Designing a nanobody against MO25-like protein

Target, MO25-like protein from Aegilops tauschii subsp. strangulata: FFQLLGDILLERTNSSVMLRYVSSKENLIVLMNLLRDPSQPIQVEAFHIFKLFTANKNKPRDITSILVANKSKIIRFLNAFTLEKEDRVFESDKAQVLADVMAMKL

Starting nanobody, numbered sequentially along the chain: QVQLVESGGGLVRPGGSLRLSCAASGSSISGLDLGWYRQAPGKQRELVARINVLGGINYADSVKGRFTISRDNAKNAVYLQMNSLKPEDTAVYYCNARSMLRPGDQYWGQGTQVTVSS

All structures and binding changes described here are computed, not observed in experiments.

1. Could arginine in place of the binder's Gly31 and Gly104, with leucine in place of Met100, boost affinity? Prediction: No, binding likely falls. In the starting template, CDR3's Met100 lies against target Lys51, Leu52 and Ala55, while both glycines contribute little contact. The candidate cannot be placed reliably, and no single mutation can be blamed.

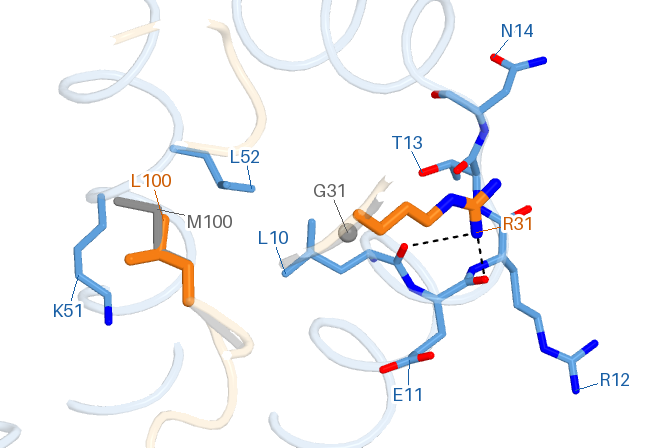
Leucine for Met100 and arginine for Gly31 near target Leu10, Thr13, Lys51 and Leu52, with old side chains gray, new ones orange and target residues blue. Only one of the repeated predictions is pictured each time, with dashes for its possible hydrogen bonds; the text goes by what most predictions agree on, which may be fewer bonds.

2. Does phenylalanine in place of the binder's Arg98 compromise recognition? Prediction: Yes, recognition suffers. This CDR3 arginine forms a salt bridge with target Asp93. An uncharged ring cannot replace that pairing, which may explain why the candidate's position becomes uncertain.

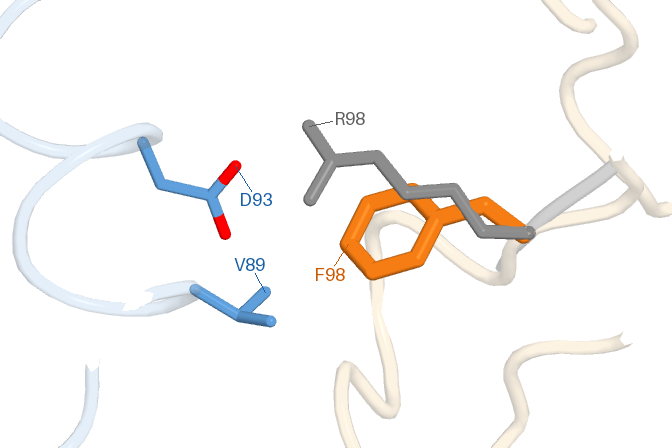
Phenylalanine for Arg98, near target Val89 and Asp93.

3. What does isoleucine in place of the binder's Gly31 do to binding? Prediction: It enhances binding. In CDR1, glycine only grazes target Leu10 and Thr13, whereas isoleucine rests against Asn14 and Met18. The added nonpolar contact seems to outweigh losing binder Leu101's contact with target Leu10 and binder Arg102's salt bridge to target Asp7. This candidate becomes the template.

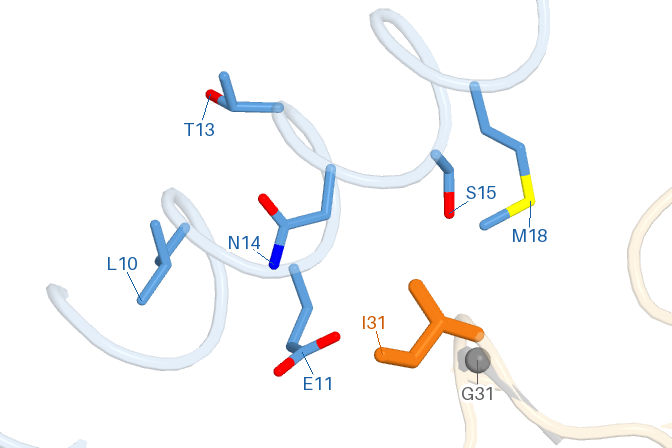
Isoleucine for Gly31, near target Leu10, Thr13, Asn14 and Met18.

4. Could lysine in place of the binder's Ser30, valine in place of Asn52 and isoleucine in place of Leu101 boost affinity? Prediction: No, binding likely drops sharply. No dependable binding position emerges. Valine's side chain cannot reproduce Asn52's hydrogen bond to the target's Ala55 backbone, and isoleucine may fit target Ile49 and Leu52 less well, but the effects are inseparable.

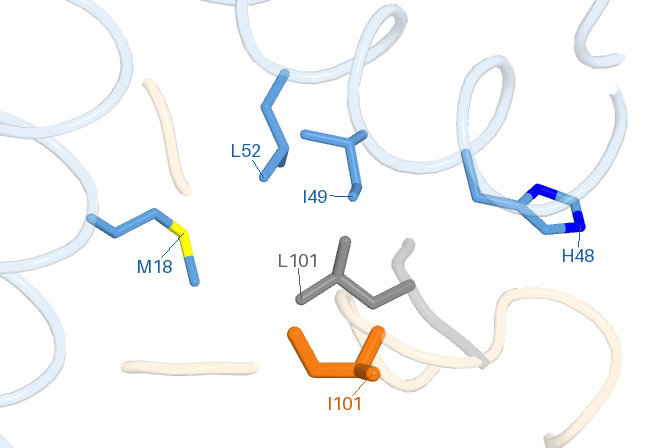
Isoleucine for Leu101, overlaid on the template's pose, near target His48, Ile49 and Leu52.

5. Does proline in place of the binder's Val53 compromise recognition? Prediction: No, recognition improves greatly. Both residues contact target Met18, so proline may help by stiffening CDR2. Elsewhere, binder Leu101 regains target Leu10, and binder Arg98 no longer sits close to the similarly charged target Lys51, although binder Met100 loses target Ala55. This candidate is the new template.

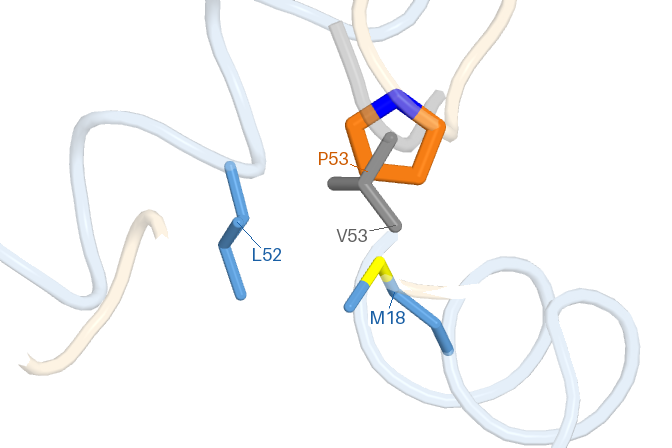
Proline for Val53, near target Met18 and Leu52.

6. What does serine in place of the binder's Leu54 do to binding? Prediction: It severely impairs binding. This CDR2 leucine nestles among target Met18, Leu19, Val22, Leu52, Ala55 and Asn56, with a backbone hydrogen bond to Lys57. Small, polar serine presumably leaves this largely hydrophobic pocket unfilled, and the candidate finds no convincing position.

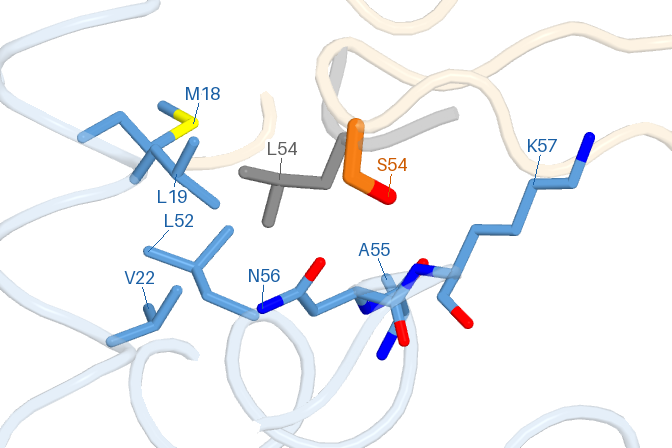
Serine for Leu54, overlaid on the template's pose, near target Met18, Leu19, Val22 and Leu52.

7. Could leucine in place of the binder's Ile31 boost affinity? Prediction: No, binding likely weakens. Leucine keeps target Thr13, Asn14 and Met18 but trades Leu10 for Ser15, and binder Pro53 loses its contact with Met18. The differently branched side chain may disturb the neighboring loop's fit.

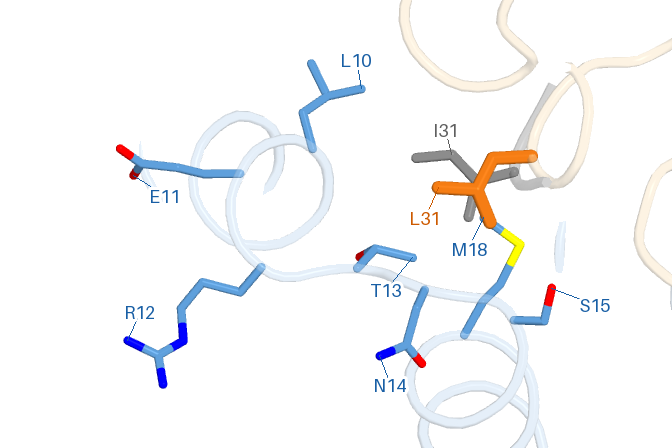
Leucine for Ile31, near target Leu10, Thr13, Ser15 and Met18.

8. Does glycine in place of the binder's Ile31 compromise recognition? Prediction: No, recognition is essentially unaffected. Glycine merely brushes the target from Thr13 to Met18, and binder Leu54 loses target Val22. Isoleucine's earlier advantage may matter less with Pro53 present. The template keeps Ile31.

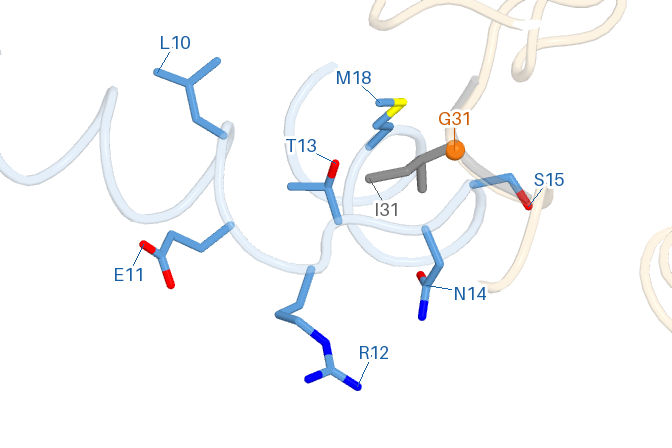
Glycine for Ile31, near target Thr13, Asn14, Ser15 and Met18.

9. What does arginine in place of the binder's Asn52 do to binding? Prediction: It greatly impairs binding. Arginine touches target Ala55 and Gln96 and forms a salt bridge with target Asp100, but gives up the hydrogen bond to Ala55's backbone. Binder Leu54 also loses target Val22, Leu52 and Ala55, suggesting that the new charge pair cannot repay a loosened hydrophobic anchor.

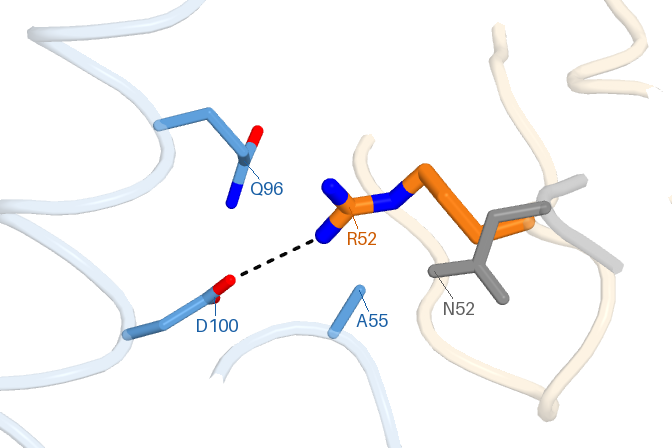
Arginine for Asn52, near target Ala55, Gln96 and Asp100.

10. Could proline in place of the binder's Asn52, leucine in place of Arg98 and arginine in place of Pro103 boost affinity? Prediction: No, binding likely falls steeply. The modelled arrangement becomes unreliable. The mutations remove the side chains that bond to target Ala55 and Asp93 and the ring that meets His48 and Val89; any of these losses could contribute.

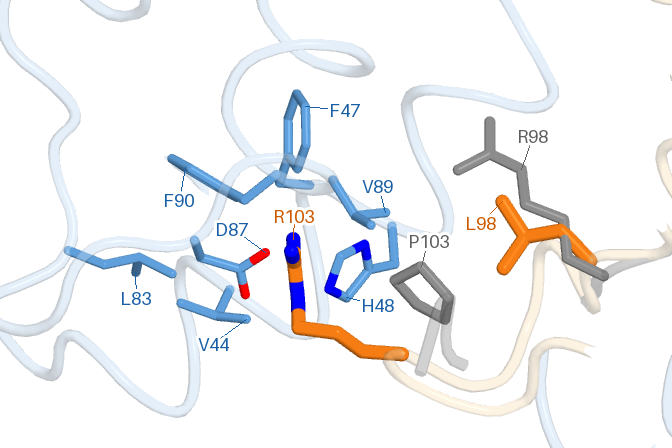
Arginine for Pro103 and leucine for Arg98, overlaid on the template's pose, near target His48, Asp87 and Val89.

11. Do isoleucine in place of the binder's Ser27, tryptophan in place of Gly55 and valine in place of Met100 compromise recognition? Prediction: Yes, severely. Ser27 and Gly55 make little or no contact in the template. Shorter valine might miss target Lys51 and Leu52, which Met100 reaches, but with three mutations and no trustworthy placement, the cause remains open.

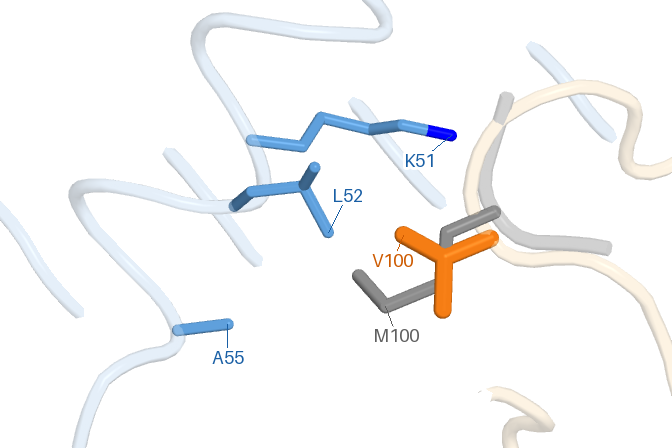
Valine for Met100, near target Lys51, Leu52 and Ala55.

12. What do threonine in place of the binder's Asn58 and Leu101, and asparagine in place of Arg98, do to binding? Prediction: They strongly impair binding. Residue 58 still skims target Gln96, but the salt bridge to Asp93 disappears. Where leucine contacted target Gly6, Leu10, Ile49 and Leu52, threonine retains only Leu52. Both CDR3 losses plausibly matter.

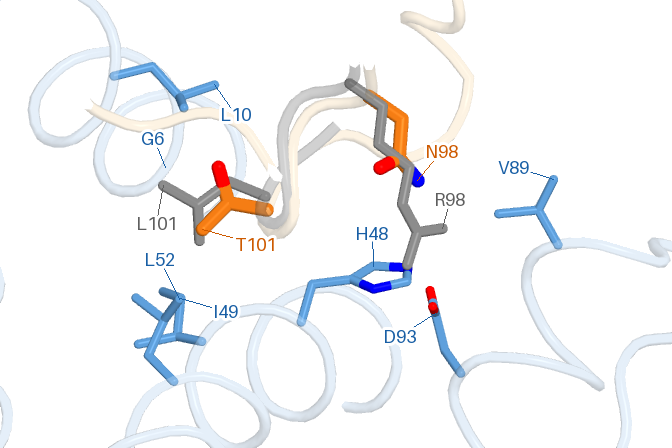
Threonine for Leu101 and asparagine for Arg98, near target Leu10, Ile49, Leu52 and Asp93.

13. Could glycine in place of the binder's Ile31, asparagine in place of Ser99 and arginine in place of Gly104 boost affinity? Prediction: Yes, binding likely rises. Gly31 touches the target only lightly, Asn99 makes no lasting contact, and Arg104 just grazes target Asp87. The benefit may be indirect: binder Ser30 gains hydrogen bonds to target Ser15, including its backbone, and binder Asn52 settles against target Ala55. Gly31 alone made little difference, so the other mutations or the combination probably matter. All three enter the template.

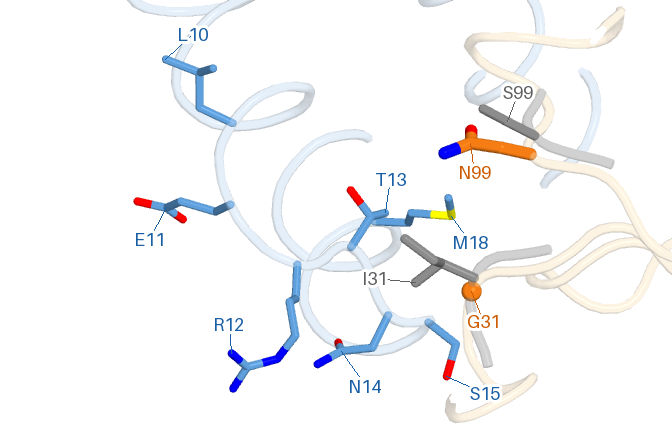
Glycine for Ile31 and asparagine for Ser99, with target Thr13, Asn14, Ser15 and Met18.

14. Does tyrosine in place of the binder's Gly55 compromise recognition? Prediction: No, recognition stays about level. The ring leans on target Lys57, which glycine hardly reached, and binder Gly56 gains a backbone hydrogen bond to target Ala55. Binder Ser30 loses a bond to target Ser15, perhaps offsetting these gains. The template is unchanged.

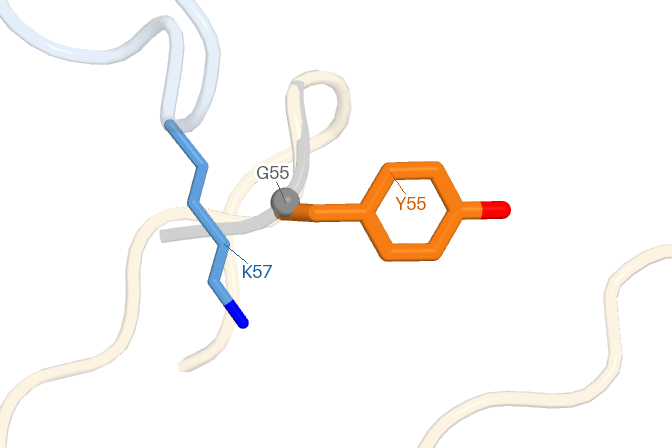
Tyrosine for Gly55, beside target Lys57.

15. What does arginine in place of the binder's Asn58 do to binding? Prediction: It leaves binding about the same. In CDR2, arginine turns a glancing contact with target Gln96 into close contact and a hydrogen bond. That bond may be worth little more than the bonds to water it replaces. Asn58 stays.

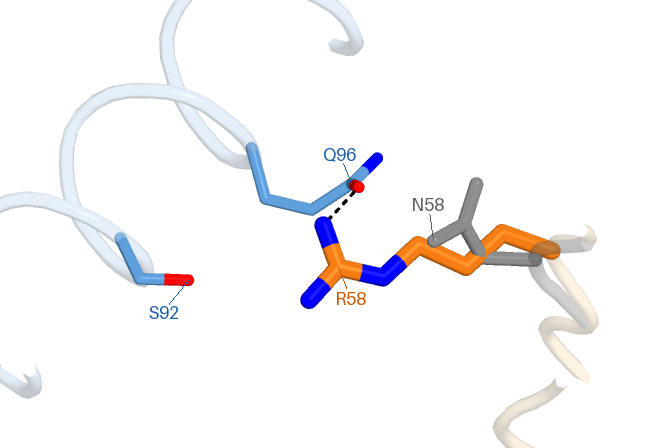
Arginine for Asn58, near target Ser92 and Gln96.

16. Could proline in place of the binder's Gly55, arginine in place of Leu101 and glycine in place of Arg104 boost affinity? Prediction: No, binding likely declines sharply. Arg101 forms salt bridges with target Asp7 and Glu45, and binder Arg102 with Glu11. Yet of leucine's target partners, Leu9, His48, Ile49 and Leu52, only Ile49 remains. Binder Ser30's bonds to target Ser15 also vanish, as does binder Asn52's packing against target Ala55. The new charge pairs apparently cannot compensate, though no mutation is tested alone.

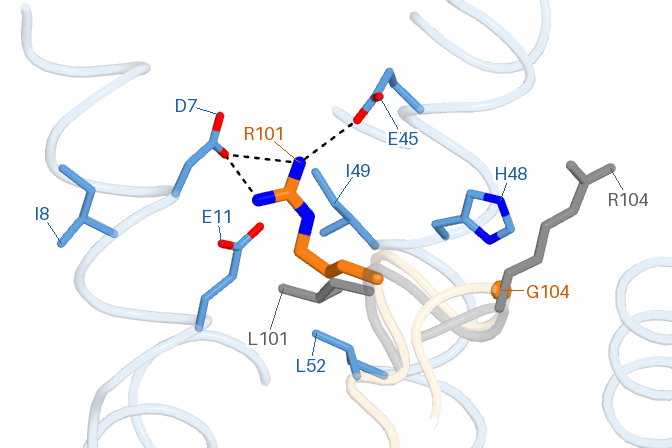
Arginine for Leu101 and glycine for Arg104, with target Asp7, Glu45, Ile49 and Leu52.

The best design is candidate 13, which differs from the start by Pro53, Asn99 and Arg104. It is predicted to bind far better, with moderate confidence in the modelled interface.

Final nanobody: QVQLVESGGGLVRPGGSLRLSCAASGSSISGLDLGWYRQAPGKQRELVARINPLGGINYADSVKGRFTISRDNAKNAVYLQMNSLKPEDTAVYYCNARNMLRPRDQYWGQGTQVTVSS

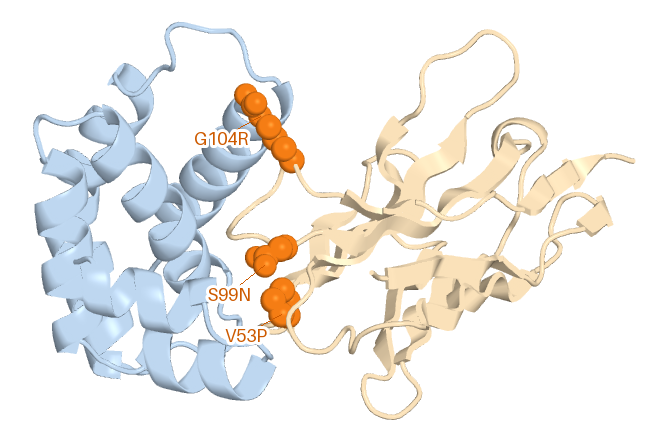
The final complex, with the target pale blue, the binder pale orange and side chains that differ from the start as orange spheres.

Against this target, the predictions favor a hydrophobic center. Binder Leu54 fills the pocket formed by target Met18, Leu19, Val22 and Leu52, with rigid Pro53 alongside on Met18. In CDR3, Met100 covers target Lys51, Leu52 and Ala55, Leu101 meets Ile49 and Leu52, and Pro103 meets His48 and Val89, although these three were only changed in combinations.

Around that center, the predictions favor a positive Arg98 opposite target Asp93, a compact Asn52 bonding to the backbone of target Ala55, and Ser30 bonding to target Ser15. They disfavor small polar residues at the leucine anchors, uncharged residues at binder position 98, and salt bridges gained at the expense of nonpolar contact. Extra contacts from binder positions 55 and 58 bring no clear predicted benefit.